The target is large ribosomal subunit protein bL25, from Pseudomonadota.

Target sequence: MSYELIAAKRVDLGTGASRRLRRAGKLPAVVYGAGKDAVSLELDHNTLYHAVKHADFHTSVLELVIDGQKEQVKVAAFQMHPYKQQVLHIDFARV

Starting minibinder: DYDEEILEELLRAARKALRALRANRKDKKVRRRARKEFRIFRMIARMQRQELEMRGDLSPRKAELLSEVDRVLRKMERILRSQ

Predicted structure:
């Protein structure tokens, strides 16, 4: 299975930024590794929520499209809210 | 049924993970990977059970699939607890 995820670089990093993101239907993420700088991202929450239900999403190489530029990544870490159906944060590692 | 497909995928993935763990149960890298997979698959199963229960869509078939996933994960857990 091939997965493509659309992301944008985050511009709002201040206090309360994550809450504002979630009210807009987005979730915070980060991509790092392969000797490149870490980049703070936002993704569509519901798209990602449905993707993470697939077991092979967590073991597959994914295409992460950041502002139109493609990178190959894997899920490095993944956090769910303990009692809400909400993805809190996801880390991607560059392959 | 989309939800059934998700649960069937999860069961296949869990069975594959258990087989890999059984084949090399003392290998540190294999055990580390299996612990990560165990946590992820348990989380997916919990997400699905909660969602299906909330929607009133936990059919006998879906409950059976979740029960099978739980059984596989318990087998993985037993191996991971042993030295």
């Amino acid at each position: 299975m091939s997965y493509e995820l659309i992301a944008a670089k985050r511009v709002d990093l201040g206090t309360g930024a994550s809450r504002r993101l979630r009210r807009a239907g987005k979730l915070p993420a980060v991509v790092y590794g392969a000797g490149k700088d870490a980049v703070s991202l936002e993704l569509d929450h519901n798209t990602l929520y449905h993707a993470v239900k697939h077991a092979d999403f967590h073991t597959s190489v994914l295409e992460l499209v950041i502002d139109g530029q493609k990178e190959q990544v894997k899920v490095a870490a993944f956090q769910m809210h303990p009692y809400k159906q909400q993805v809190l944060h996801i880390d991607f590692a560059r392959v | 049924d989309y939800d059934e497909e998700i649960l069937e995928e999860l069961l296949r993935a869990a069975r594959k993970a258990l087989r890999a763990l059984r084949a090399n149960r003392k290998d540190k890298k294999v055990r580390r990977r299996a612990r990560k997979e165990f946590r992820i698959f348990r989380m997916i199963a919990r997400m699905q059970r909660q969602e299906l229960e909330m929607r009133g869509d936990l059919s006998p078939r879906k409950a059976e699939l979740l029960s099978e996933v739980d059984r596989v994960l318990r087998k993985m857990e037993r191996i991971l607890r042993s030295q």

Every structure and binding outcome described here is computed rather than measured.

## Trial 1: positions 2 and 44

With Y2L/I44K, how does the binder compare with the starting design, our first parent? It is predicted to bind far worse. In the parent, Y2 on helix 1 hydrogen-bonds to target H54, and I44 on helix 2 rests against target K53. Leucine cannot make that bond, and lysine would bring like charges together. Either could be responsible, and the variant has no reliable pose to inspect.

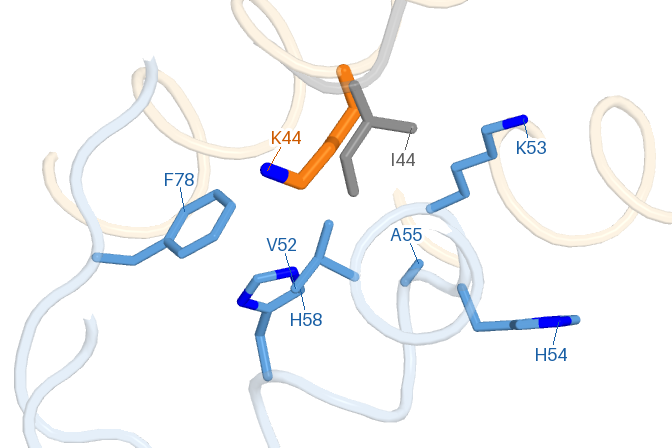
I44K overlaid on the parent's pose near target K53 and H58, with the old side chain gray, the new one orange and target residues blue. These views use one predicted model apiece and draw its polar contacts as dashes; the text goes by what most predictions agree on, which may be fewer bonds.

## Trial 2: positions 36 and 43

Is K36R/M43I worth making? Probably, yes: a gain in binding is predicted, and this becomes the parent. Both mutations sit on helix 2. Where K36 only grazed target V75 and A76, arginine, with its extra donors, hydrogen-bonds to the backbone of target H58 and V75. M43 lay against target F78 and M80, and isoleucine keeps the F78 contact. The new bonds may help, but neither mutation is tested alone.

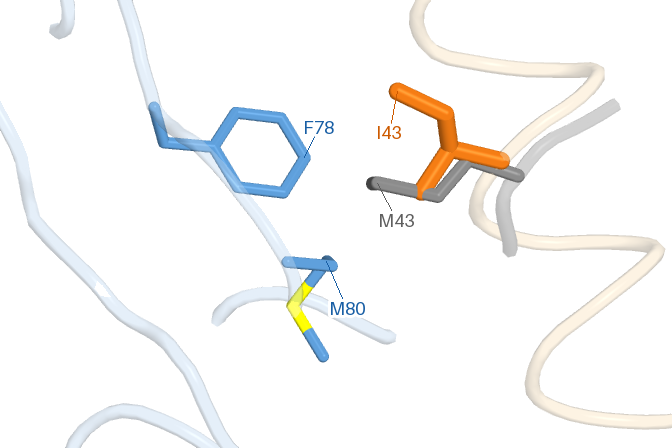
M43I beside target F78 and M80.

## Trial 3: positions 13 and 43

Does A13I/I43V weaken the interaction? Yes, it is predicted to, so the parent stays. On helix 1, isoleucine turns A13's faint contact with target A55 into packing against A55 and D56. Valine at 43 still reaches target F78, while binder I44 and M47 pick up target A55 and K53, respectively. These added contacts don't explain the decline.

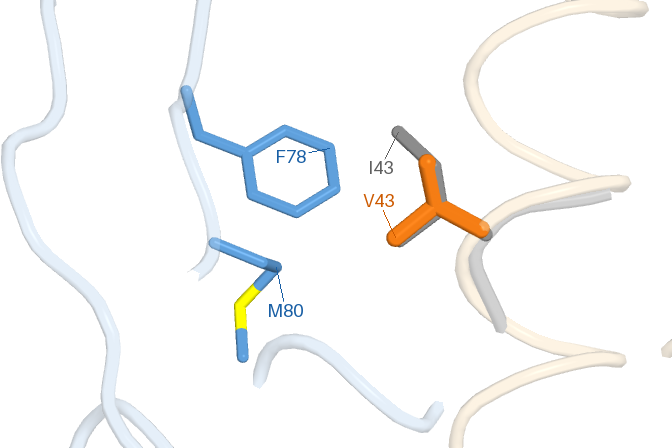
I43V next to target F78 and M80.

## Trial 4: position 40

What's the call on I40A: keep, cut or indifferent? Keep it, since predicted binding improves. Isoleucine touched target H58 and F78, whereas alanine touches only H58. Nearby on helix 2, E37 and F41 both gain contact with target T59, although R36 now sits near the like charge of target K74. The smaller side chain may let the helix settle more snugly.

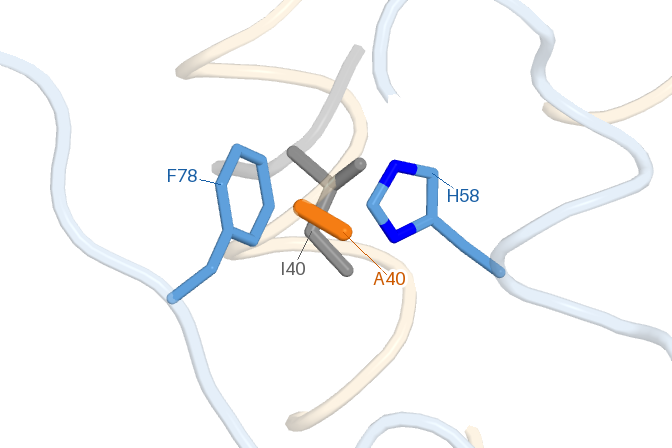
I40A with target H58 and F78.

## Trial 5: position 47

How does M47N compare with this new parent? Its predicted binding is far worse, with no dependable placement on the target. M47, on helix 2, nestles among target Y49, K53 and M80. Asparagine is shorter and polar, so it probably cannot replace a flexible, greasy side chain there. Methionine stays.

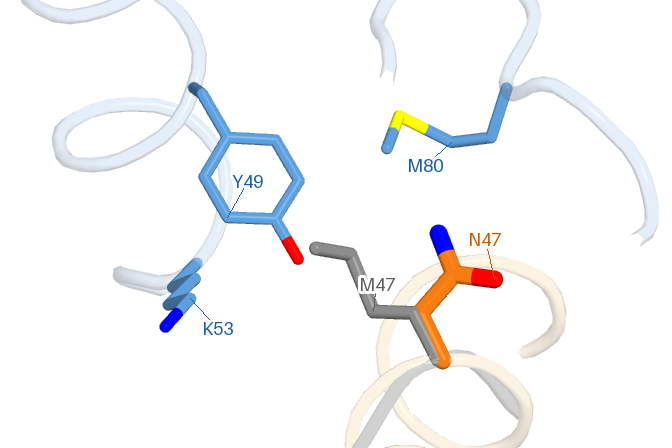
M47N superimposed on the parent's pose, with target Y49, K53 and M80.

## Trial 6: position 6

Is I6L worth a try? Probably so: binding is expected to improve, and leucine is carried forward. Both side chains pack from helix 1 against target K53 and H54, so the contacts alone don't explain the gain. Leucine branches farther from the backbone and generally suits helices better, which may improve the fit.

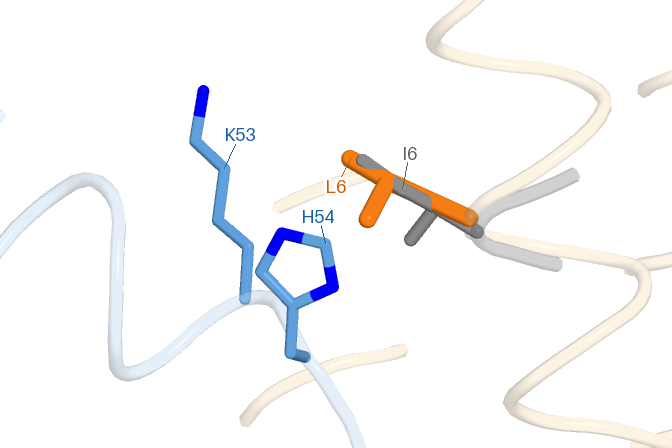
I6L against target K53 and H54.

## Trial 7: position 44

Does I44D loosen the binder's hold? Yes, predicted binding falls sharply, and the mutation is dropped. The parent's I44 lies against target K53 and H58. Aspartate might seem a natural partner for lysine, yet no convincing complex emerges. This spot probably needs nonpolar packing, and burying a charge is costly.

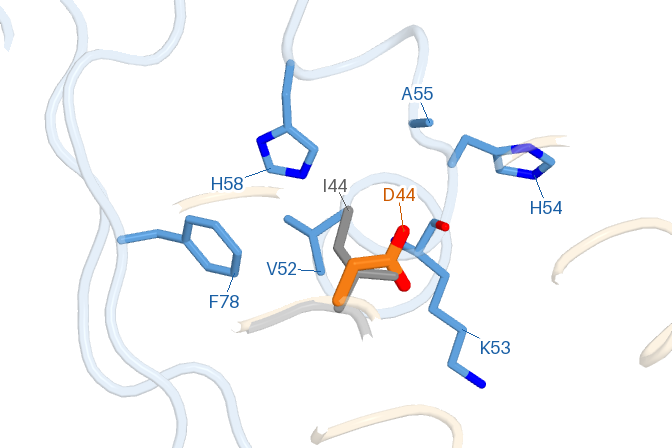
I44D laid onto the parent's pose near target K53 and H58.

## Trial 8: position 51

Should we keep E51L, cut it or shrug? Cut it, as modelled binding is much worse. E51, on helix 2, forms a salt bridge with target K53, hydrogen-bonds to target Y49 and packs against Y49 and Q85. Leucine retains only the Q85 contact. Binder I44 also loses target K53, and M47 loses target V52, suggesting that glutamate's polar bonds help seat the neighboring stretch of helix.

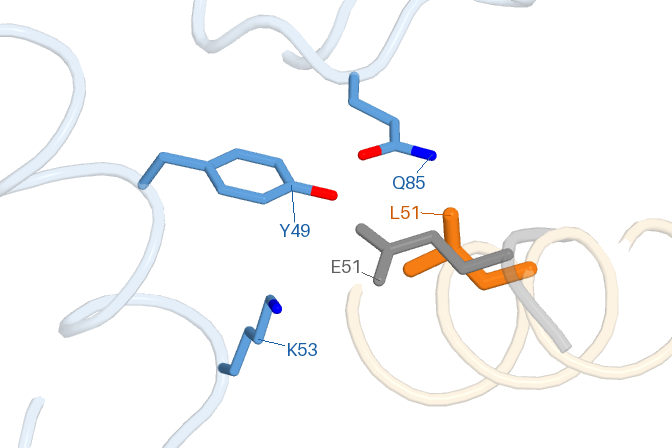
E51L among target Y49, K53 and Q85.

## Trial 9: positions 37 and 40

After E37F/A40R, how does the binder measure up? It is predicted to bind far worse than the parent, which stays. E37 lay against target T59, and A40 against target H58. Both replacements are bulky, and crowding would fit the earlier benefit of shrinking position 40. With two mutations and no trustworthy pose, that remains a guess.

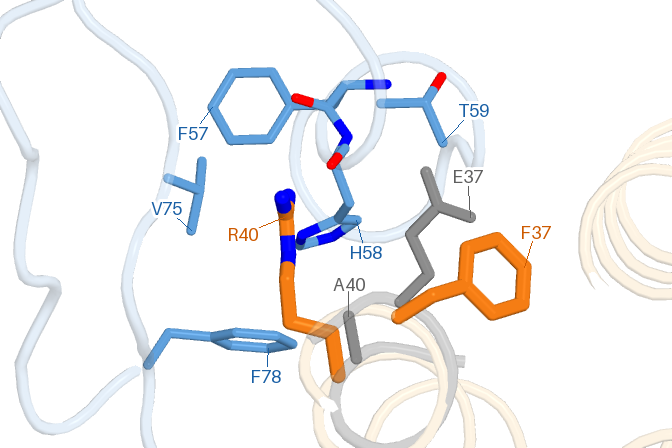
E37F/A40R overlaid on the parent's pose near target H58, T59 and F78.

## Trial 10: positions 36 and 44

Would R36S/I44F pay off? Probably not: a large loss is predicted, and the binding geometry is uncertain. Serine removes a positive charge near target K74, but also arginine's reach. Phenylalanine keeps position 44 hydrophobic, though its ring may not fit where isoleucine meets target K53 and H58. Their effects can't be separated, and neither is kept.

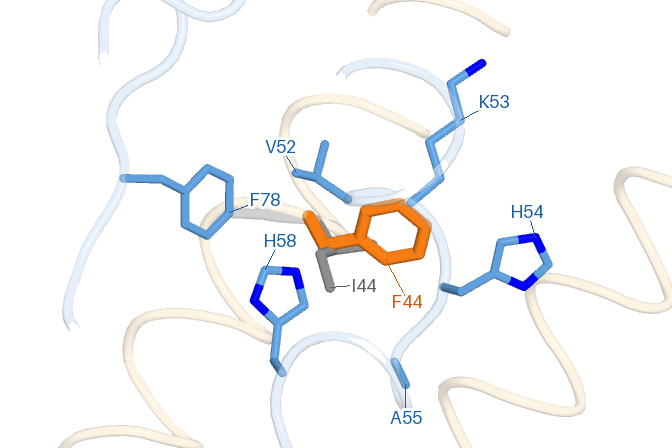
I44F superimposed on the parent's pose beside target K53 and H58.

## Trial 11: positions 9 and 10

Does E9R/L10A weaken binding? Yes, according to the prediction, so both are set aside. E9, on helix 1, hydrogen-bonds to target H54 and the backbone of A55 and D56, and packs against H54 and A55. Arginine removes the like-charge pairing with D56 but merely brushes A55 and D56. Binder position 10 skims A55 both before and after. Losing glutamate's bonds is a plausible cause, though L10A may contribute.

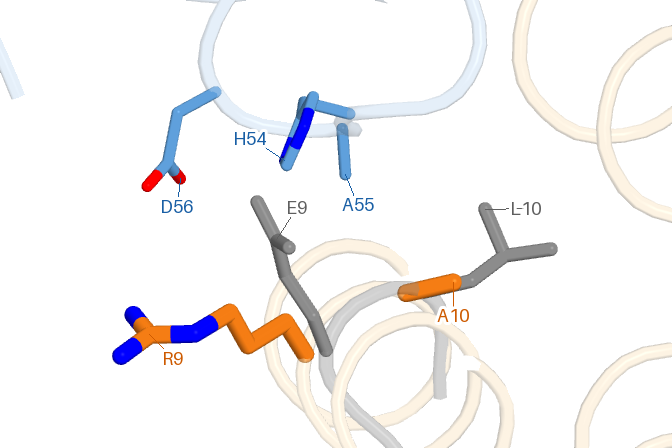
E9R/L10A near target H54, A55 and D56.

## Trial 12: position 10

Is L10V one to keep, cut or ignore? Cut it, because predicted binding worsens. Leucine only grazed target A55, and valine makes similarly light contact with target K53 and A55. However, binder E9 loses its hydrogen bond to the backbone of target D56. Leucine may matter indirectly, by helping hold helix 1 in place.

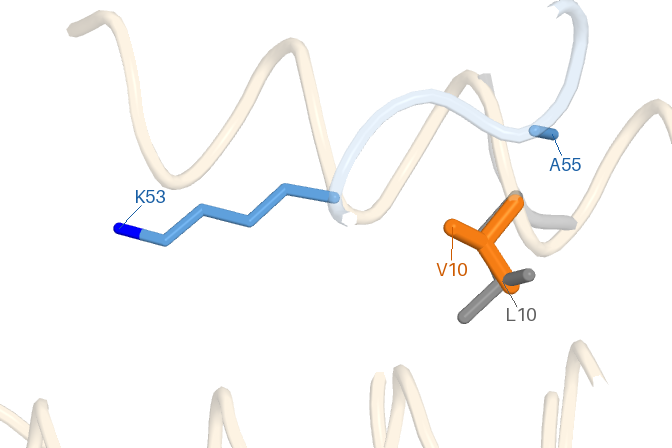
L10V beside target K53 and A55.

## Trial 13: position 6

How does L6Q stack up against the parent? It is expected to bind far worse, so leucine stays. Leucine's packing against target K53 and H54 dwindles to a light touch with glutamine. Binder Y2 also loses its hydrogen bond and packing with H54, and E9 stops packing there. A hydrophobic residue at 6 seems to support this whole cluster.

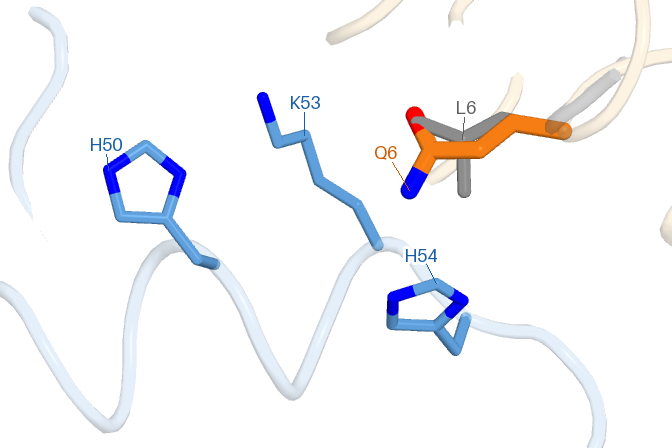
L6Q with target H50, K53 and H54.

## Trial 14: position 6 again

Is there a case for L6A? Probably not, since predicted binding drops steeply, and the parent stands. Alanine makes no lasting contact where leucine met target K53 and H54. Binder Y2 and E9 stop packing on H54, and E9 loses its backbone bond to target D56. Being nonpolar is apparently not enough without leucine's reach.

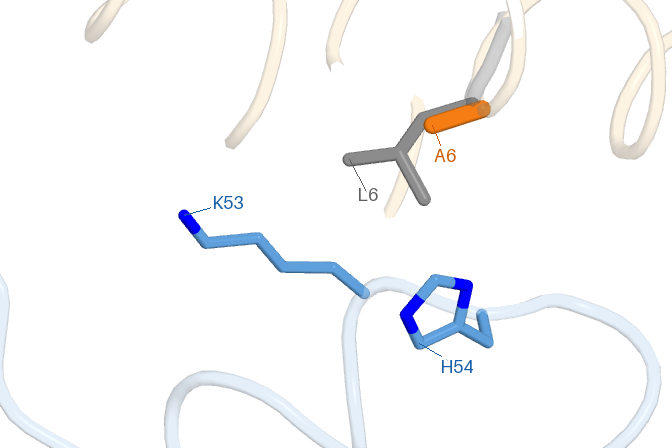
L6A facing target K53 and H54.

## Trial 15: position 51

Does E51I weaken the interaction? Yes, and heavily in the prediction, so it is discarded. Like leucine, isoleucine touches target Q85 but gives up glutamate's bonds to target Y49 and K53. Binder E9, I44 and M47 also lose contacts with target D56, K53 and Y49, respectively. Reshaping a hydrophobic side chain apparently cannot make up for the missing polar bonds.

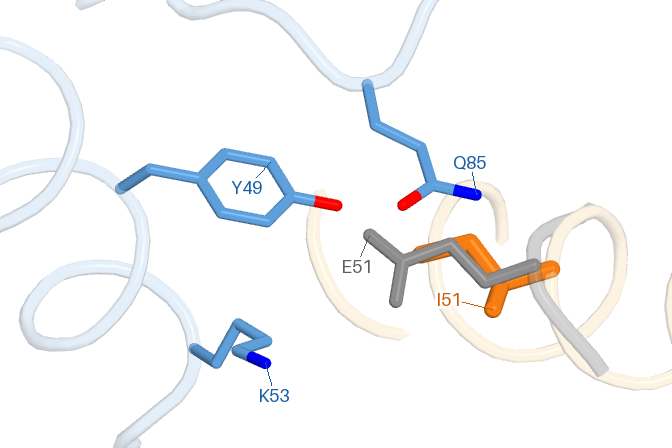
E51I near target Y49, K53 and Q85.

## Trial 16: position 51 again

What's the verdict on E51Q: keep, cut or no difference? Cut it, as computed binding is far worse. Glutamine resembles glutamate in shape and preserves the hydrogen bond to target Y49, but loses the K53 salt bridge and the packing on Y49 and Q85. Binder I44 again loses target K53, and M47 loses target V52. All three replacements at 51 lack the negative charge, which points to the salt bridge as the key feature.

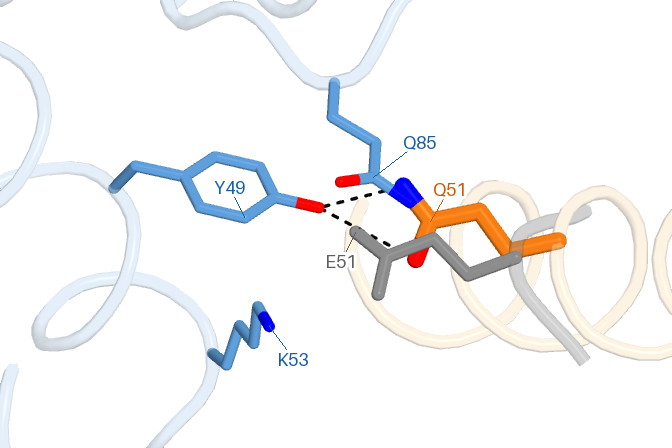
E51Q alongside target Y49, K53 and Q85.

## Trial 17: positions 23 and 44

Where does A23K/I44E leave the binder relative to the parent? Far behind in predicted binding, with no credible pose, so neither mutation is kept. A23, on helix 1, had no consistent target contact, while I44 packed against target K53 and H58. Given the I44D result, another charge at 44 is the likelier cause, though A23K is never tested alone.

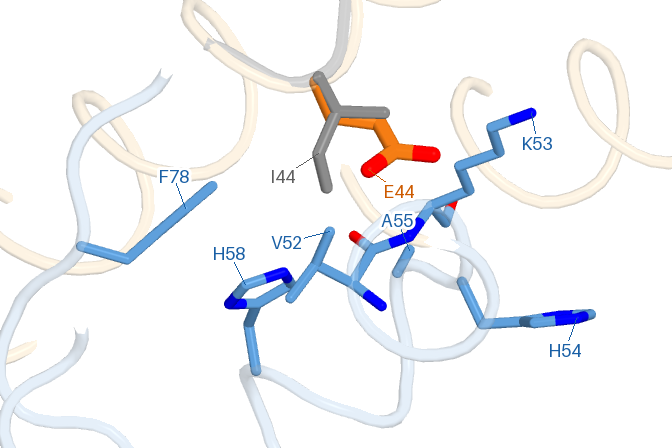
I44E laid onto the parent's pose by target K53 and H58.

## What this target wants

The best design comes from trial 6 and carries I6L/K36R/I40A/M43I. It is predicted to bind far better than the starting design, with a confidently modelled interface.

Final sequence: DYDEELLEELLRAARKALRALRANRKDKKVRRRARREFRAFRIIARMQRQELEMRGDLSPRKAELLSEVDRVLRKMERILRSQ

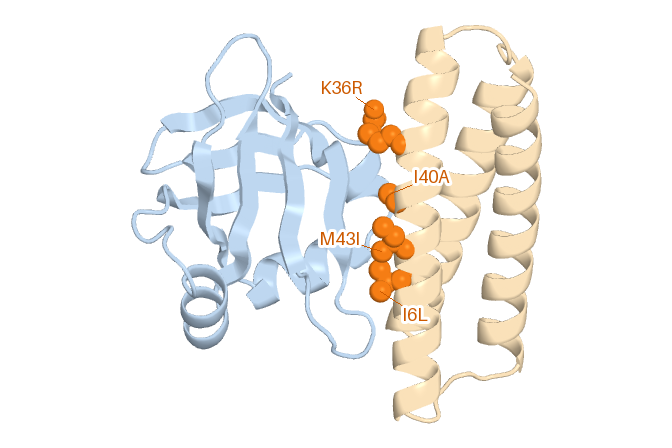
The final complex, with the target pale blue, the binder pale orange and side chains changed from the start as orange spheres.

The predictions favor surrounding target K53 with hydrophobic side chains and one acid: leucine at binder position 6, isoleucine at 44, methionine at 47 and glutamate at 51. On helix 1, they favor keeping Y2 and E9 hydrogen-bonded to target H54, with L10 as likely support. On helix 2, small A40 suits target H58, while E37 and F41 meet target T59. R36 and I43, the latter against target F78 and M80, are favored as a pair.

The models argue against a charge at 44, a short polar residue at 47, a small or polar one at 6, and a neutral one at 51. Bulk at 40 also looks unfavorable, and an aromatic ring at 44 is suspect, though tested only alongside another mutation.